A binder for this site must reconcile two kinds of chemistry: exposed aromatic rings, which offer nonpolar surface, and nearby basic side chains, which are costly to strip of water. The target is a PadR-family DNA-binding transcriptional regulator from Actinomycetes.

Target sequence: MAGERALTPLAIAALALLTERDMHPYEMFTTMTERRADIVVKLRAGSLYHTVKRLADDGLVVERGTDRDGNRPERTTYAVTAAGRERLQDTVADLLSEPADEYPSFPLAVSEAHNLDRDRVRALFAARLRRLDADTAAMRAGHARALGHAAEMHLLDLDYLIAMRTAEADWLRRTVERLDDETLDWKATCHDE

Starting minibinder, 82 residues: MKEALEELRKEIIKALDDLKKKMEEADKIFQKLLDEAEDNGDADSEEAKEALDIAMDILDILFMMYDIFDKMFEKVEKALKQ

In silico complex, binder last:
């Protein structure tokens, strides 16, 4: 029961980035965009700026002096504090060991699919499957390219996401087959709505 | 020639300084709106959601403008060193 505010996903990503070096928020945004951090966190420039300011208010990062390169105006760079490093490590350790309740929307939609006719559900699942296969193929291609430039340990998030999307696609394939061969009984309950 | 570039540099510096101040103000307003929504128990009201969206959109825009002027500063600095 801590009085400390829980770190948002973006706050975790921002802290992690600052452990590598001190950065201005624009550098952070550019670096996160180039590394495709948007795969694991919702990334908006304003949200990042706000997040960094709150991390500073909480003592997890600190403002450094001005950037004096040329006659450039004062730029605030941020550095992670010892408290910030500890908080990051603790938060990552907790997230790695303790499953969170995330409540994704697709399982909810599946739980309510009985509101639609068999033929419609089959078509919707098939369309989703085609999208997932295309997205997964793109992710696999990106992973293969990144292996030439990054250590495998830094690509585990992409590897995990590929594995999860592959598993979902496999479930969809099996379920579409069972709708097609009618081994899965289907009777819509709200067809007039 | 260099005199005109130095004038442009001065104007870019003014814009960067002003944008930094506006971003700080927008962030404070966004946090105030978050706090008020939580305190009033109306966090899910349509009015609170619209206000938060507007404040975040403004912060996005200011951040992007800062980036543009920062790049312009770099271009002018490079031209002055030639």
């Amino acid at each position: 029961m801590a009085g400390e505010r829980a770190l948002t996903p973006l706050a975790i990503a921002a802290l992690a980035l600052l452990t590598e070096r001190d950065m201005h928020p624009y550098e952070m945004f550019t670096t996160m965009t180039e590394r495709r951090a948007d795969i694991v966190v919702k990334l908006r420039a304003g949200s990042l700026y706000h997040t960094v300011k709150r991390l500073a208010d909480d003592g997890l990062v600190v403002e450094r002096g001005t950037d004096r390169d040329g006659n450039r105006p004062e730029r605030t760079t941020y550095a992670v504090t010892a408290a910030g490093r500890e908080r990051l490590q603790d938060t990552v350790a907790d997230l790695l060991s303790e499953p969170a309740d995330e409540y994704p929307s697709f399982p909810l939609a599946v739980s309510e699919a009985h509101n639609l006719d068999r033929d419609r559900v089959r078509a919707l699942f098939a369309a989703r499957l085609r999208r997932l296969d295309a997205d997964t193929a793109a992710m696999r291609a990106g992973h293969a390219r990144a292996l030439g430039h990054a250590a495998e340990m830094h690509l585990l998030d992409l590897d995990y996401l590929i594995a999860m999307r592959t598993a979902e696609a496999d479930w969809l394939r099996r379920t579409v087959e069972r709708l097609d061969d009618e081994t899965l009984d289907w009777k819509a309950t709200c067809h007039d709505e | 020639m260099k005199e005109a570039l130095e004038e442009l540099r001065k104007e870019i510096i003014k814009a960067l300084d002003d944008l930094k101040k506006k971003m700080e103000e927008a962030d404070k307003i966004f946090q105030k709106l978050l706090d008020e929504a939580e305190d009033n128990g109306d966090a899910d009201s349509e009015e609170a959601k619209e206000a938060l969206d507007i404040a975040m959109d403004i912060l996005d825009i200011l951040f992007m403008m800062y980036d543009i002027f920062d790049k312009m500063f770099e271009k002018v600095e490079k031209a002055l060193k030639q």

The binder meets the site with two helices. All structures and outcomes here are computed predictions, and no binding has been measured. Each candidate is made from, and compared with, the best design so far, called the incumbent.

## Candidate 1

With F30I, L59Y and E77A, the design comes out far behind in the prediction. Originally, binder F30 rests against target H50, L59 covers target G46 and Y49, and E77 only grazes target N71. The candidate cannot be placed reliably, so its contacts are unknown. Tyrosine may crowd the target backbone at G46, but no change is isolated.

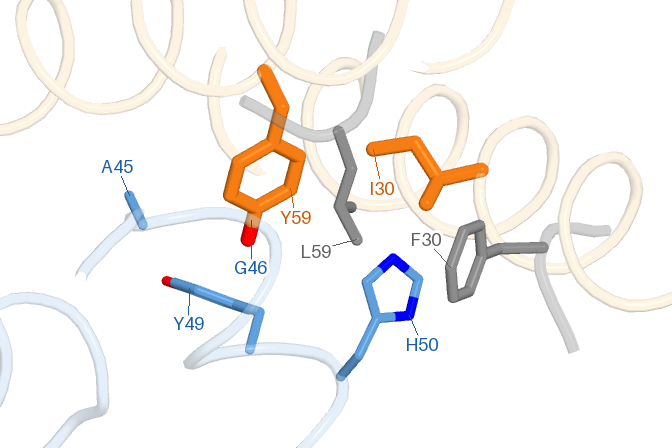
L59Y and F30I beside target A45, G46, Y49 and H50, with old side chains gray, new ones orange and target residues blue. Throughout, dashed lines are the polar contacts of just the one model drawn; the description keeps to bonds found in a majority of the models.

## Candidate 2

K20E with D70N is expected to give a stronger binder, which becomes the incumbent. In the first helix, position 20 moves its hydrogen bond from target T76 to H24. In the second, position 70 gives up salt bridges to target R72 and R75, instead lying against and hydrogen-bonding to target Y26. A neutral amide may be easier to bury there than a carboxylate, though either change could explain the gain.

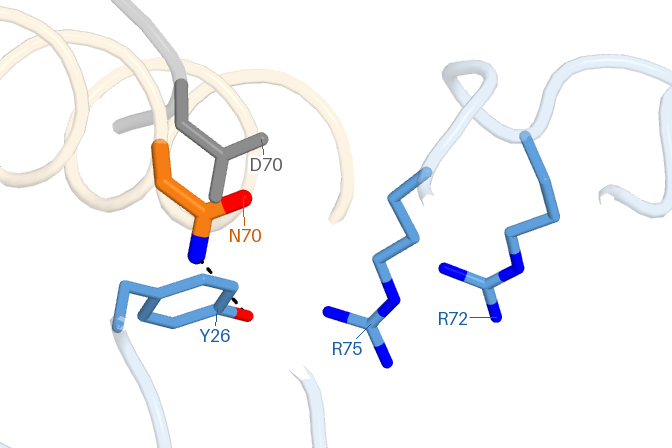
D70N with target Y26, R72 and R75.

## Candidate 3

F63M alone comes out ahead in the prediction and is carried forward. In the second helix, phenylalanine touches target P25, Y26, F29, A45 and Y49; methionine keeps all but F29. Its flexible chain may let the helices settle more comfortably, since binder I13 now reaches target R72 and binder D17 hydrogen-bonds to the backbone of target E74.

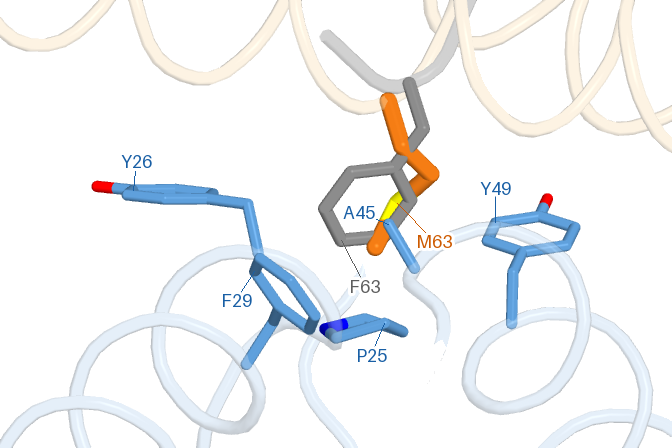
F63M among target P25, Y26, F29, A45 and Y49.

## Candidate 4

A much weaker binder is expected from L34H, L59S and N70W, so the incumbent stays. Serine hydrogen-bonds to target H50 but abandons leucine's contact with G46 and Y49. Tryptophan leaves target Y26 for P73 and R75, while binder position 34 remains peripheral. Lost nonpolar cover on target Y49 is one plausible cost.

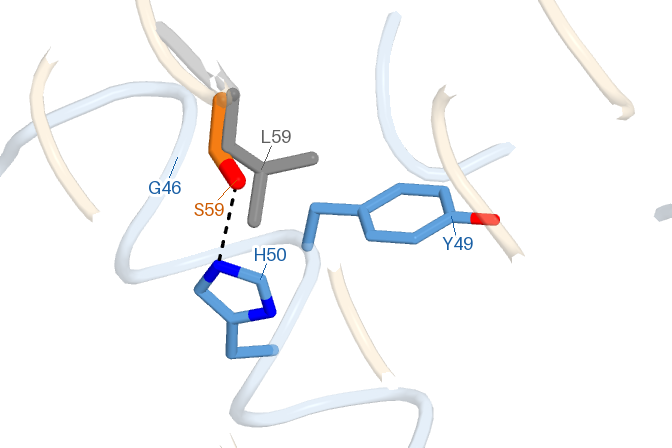
L59S with target G46, Y49 and H50.

## Candidate 5

D27N, F30Y and D67V together come out ahead in the prediction, making a new incumbent. Binder N27 loses the salt bridge to target R54 but retains the hydrogen bond to H50 and contact with Y49 and K53. Binder Y30 still meets target H50, and V67 replaces an acid against target Y26. Nearby, binder M64 gains contact with target F29 and A45. Removing charge beside the target's rings may help, although the credit cannot be divided.

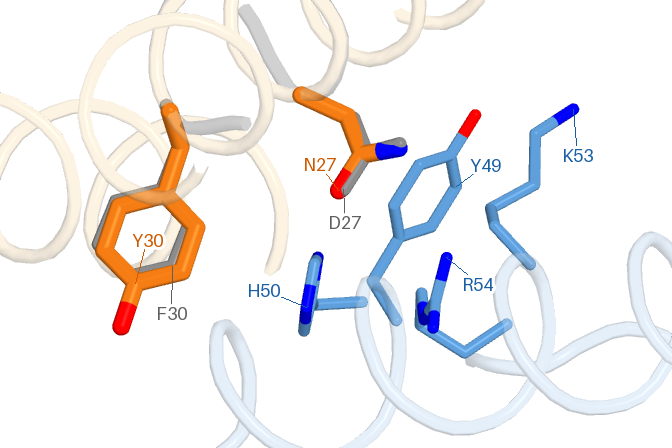
D27N and F30Y with target Y49, H50, K53 and R54.

## Candidate 6

The prediction puts L16M, D17L and L59V far behind, and they are dropped. Binder position 16 loses its hold on target P73, while position 17 stays marginal. Valine still touches target G46 and Y49, though its shorter, branched side chain may fit less closely and suits a helix less well. Either leucine replacement could be responsible.

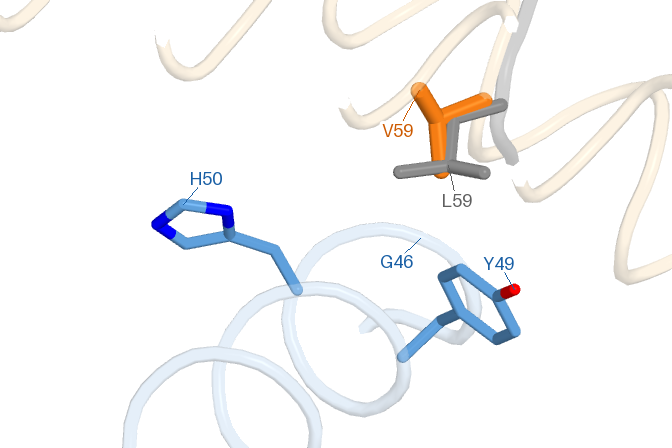
L59V beside target G46, Y49 and H50.

## Candidate 7

V67I with N70R comes out about level in the prediction, leaving the incumbent in place. Isoleucine keeps target Y26 and also reaches F29. Arginine exchanges asparagine's hydrogen bonds to target Y26 and R75 for one to the target's E74 backbone, and lies along Y26 and P73. These positions may be tolerant, or the effects may cancel.

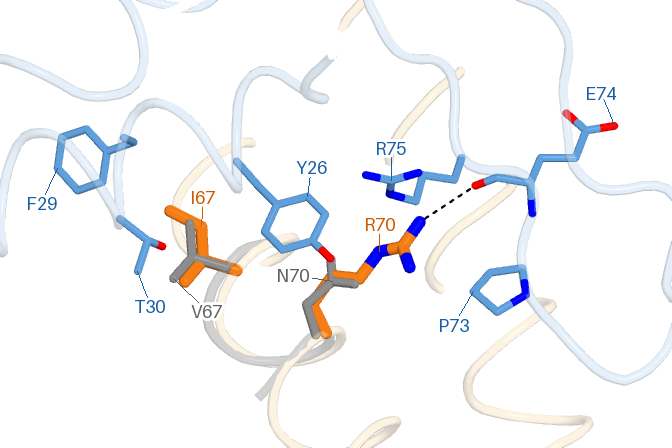
N70R and V67I with target Y26, F29, P73, E74 and R75.

## Candidate 8

The candidate bearing D57P and Y66K is expected to be a far weaker binder and is set aside. Proline forfeits the salt bridge to target R44 and, lacking a backbone NH, may distort the second helix. Binder Y66 spans target H24 and Y26, whereas lysine keeps only Y26 and brings positive charge toward a basic region. Both changes may contribute.

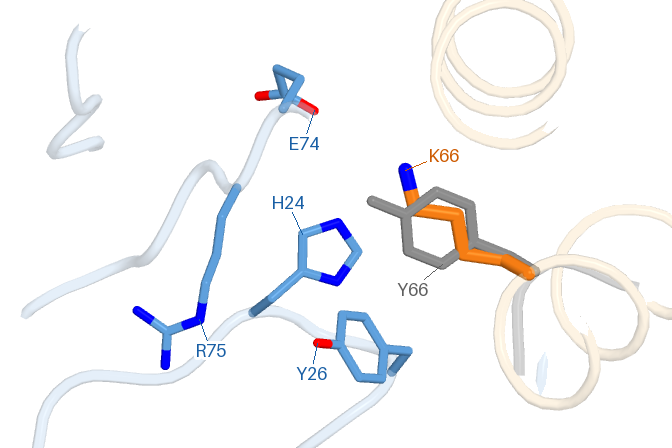
Y66K with target H24, Y26, E74 and R75.

## Candidate 9

D57E alone leaves predicted binding about the same and is not adopted. Aspartate forms a salt bridge with target R44, which the longer glutamate only brushes. That bridge therefore seems dispensable, suggesting that the previous candidate suffers more from proline itself or from Y66K.

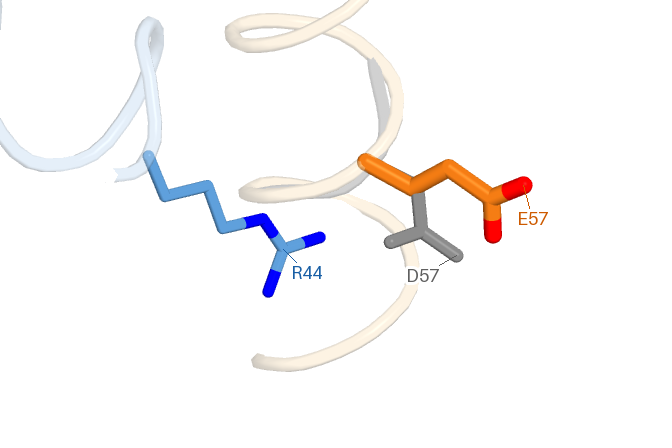
D57E beside target R44.

## Candidate 10

Y30E comes out behind in the prediction, so tyrosine stays. Both side chains touch target H50, but glutamate offers no broad, flat face to the histidine ring. Binder I13 also loses target N71 and R72. Because the change is isolated, the result points to the quality of contact at binder position 30.

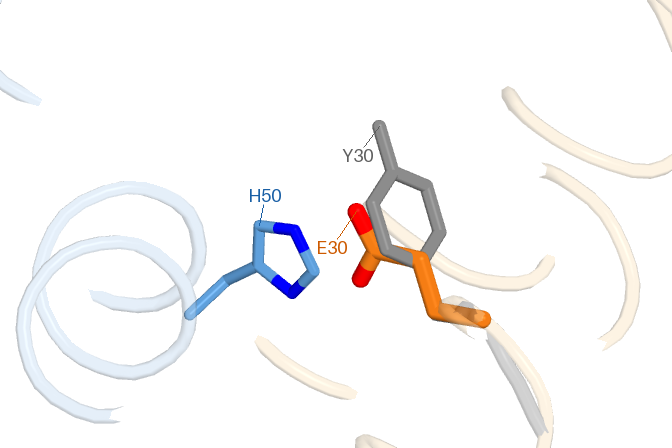
Y30E beside target H50.

## Candidate 11

With L59K and E74R, a much weaker binder is expected, and neither change is kept. In the incumbent, L59 covers target G46 and Y49, while binder E74 scarcely reaches target Y26. No dependable arrangement emerges for the candidate. Burying lysine's charge, or adding positive charge near a basic target, could be to blame.

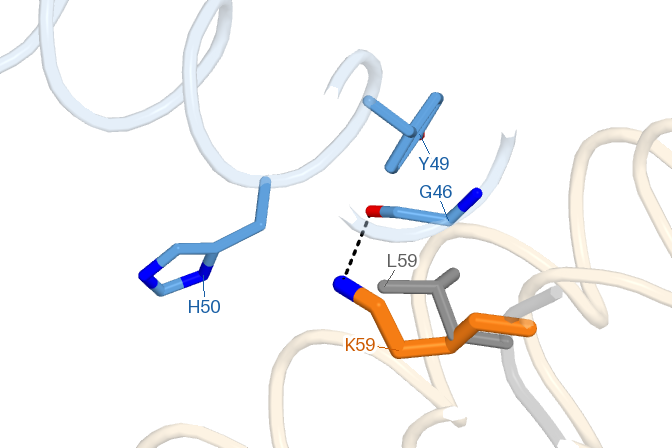
L59K with target G46, Y49 and H50.

## Candidate 12

L16V and Y30T fall behind in the prediction, and the incumbent holds. Valine preserves contact with target P73, but threonine hardly reaches target H50, where tyrosine had rested. Binder N70 also loses its hydrogen bond to target Y26. The result fits a preference for a ring at binder position 30, without clearing L16V.

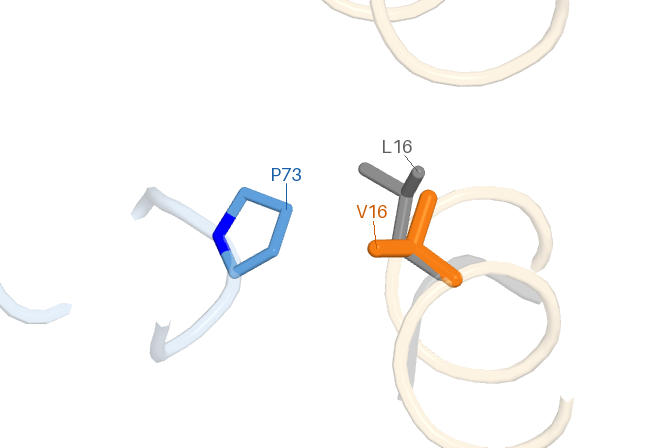
L16V beside target P73.

## Candidate 13

L34N with Y66Q is expected to make a weaker binder and is not retained. Binder position 34 stays at the fringe, shifting from target H50 toward R54. Glutamine only skims target H24 and Y26, which tyrosine had covered, and binder V67 loses Y26 too. Reduced cover on these rings is the likelier cause.

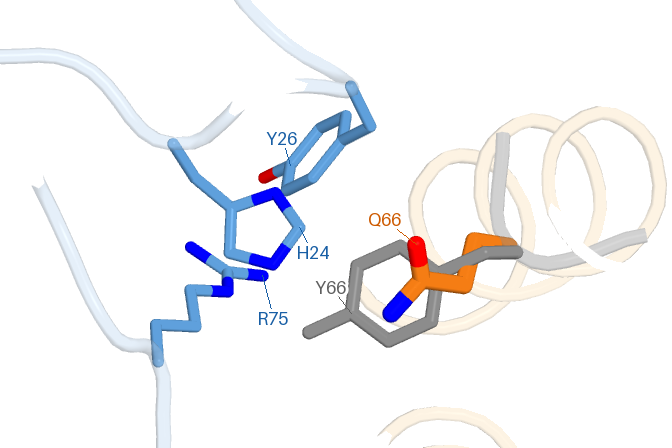
Y66Q with target H24, Y26 and R75.

## Candidate 14

E24W and L59F come out far behind in the prediction and are discarded. Tryptophan turns a glancing approach to target Y49 into contact, and phenylalanine adds target A45 to leucine's G46 and Y49. However, binder N27 loses target Y49 and its hydrogen bond to H50. The larger rings may gain their contacts by displacing neighbors.

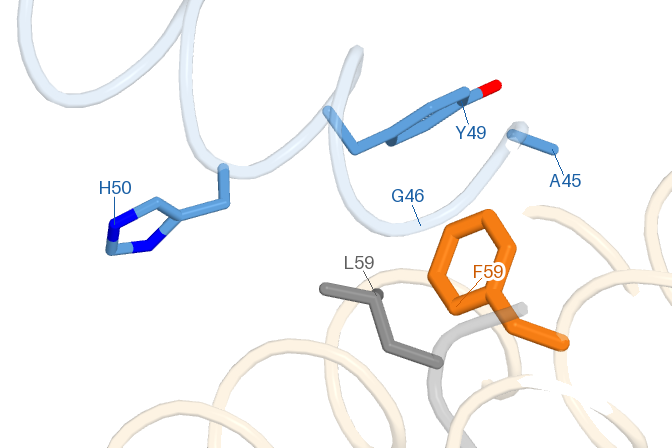
L59F among target A45, G46, Y49 and H50.

## Candidate 15

From N27Y and Y30V a weaker binder is expected, and the incumbent is unchanged. Binder Y27 reaches target R54 and hydrogen-bonds to target D57, but surrenders target Y49 and the hydrogen bond to H50. Valine still touches target H50, without a ring. Either loss could outweigh the added reach.

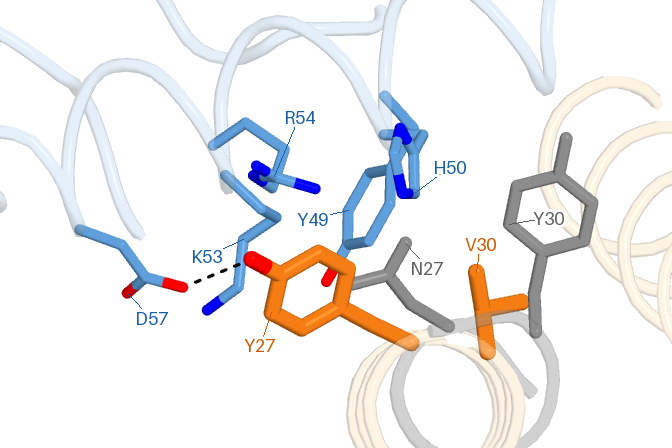
N27Y and Y30V with target Y49, H50, K53, R54 and D57.

## The resulting design

Candidate 5 is the best overall. It carries K20E, D27N, F30Y, F63M, D67V and D70N, has a confidently modelled interface, and is expected to be a far stronger binder than the starting design.

Final sequence: MKEALEELRKEIIKALDDLEKKMEEANKIYQKLLDEAEDNGDADSEEAKEALDIAMDILDILMMMYVIFNKMFEKVEKALKQ

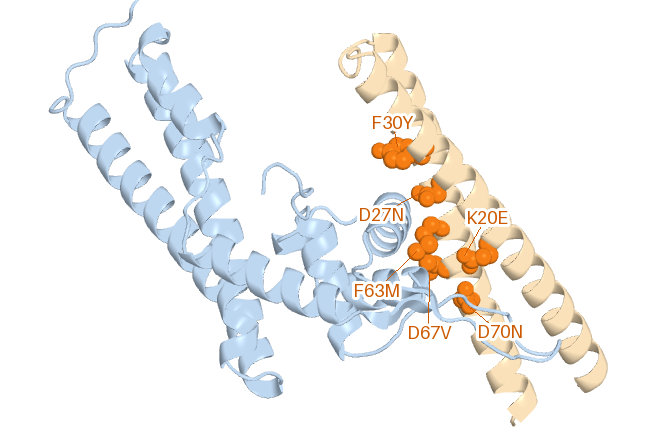
The final complex, with the target pale blue, the binder pale orange and side chains that differ from the start as orange spheres.

The predictions favor a nonpolar center on the binder's second helix. Methionine is preferred to phenylalanine at position 63, against target P25, Y26 and A45, with binder M64, Y66 and V67 covering the neighboring rings. Leucine appears best suited to position 59, over target G46 and Y49: every replacement tried accompanies a large predicted loss, although none is tested alone. On the first helix, the favored pattern is an aromatic side chain at position 30 against target H50, a compact hydrogen-bonding one at 27, and aliphatic ones at 13 and 16 against target P73.

Despite the basic surroundings, the predictions do not reward every salt bridge. The favored binder keeps D60 paired with target R44 and uses E20 to hydrogen-bond to target H24 and Y49, yet is neutral at positions 27, 67 and 70. The predictions argue against changing size or polarity at binder position 59, removing the rings at 30 and 66, and placing proline in the second helix.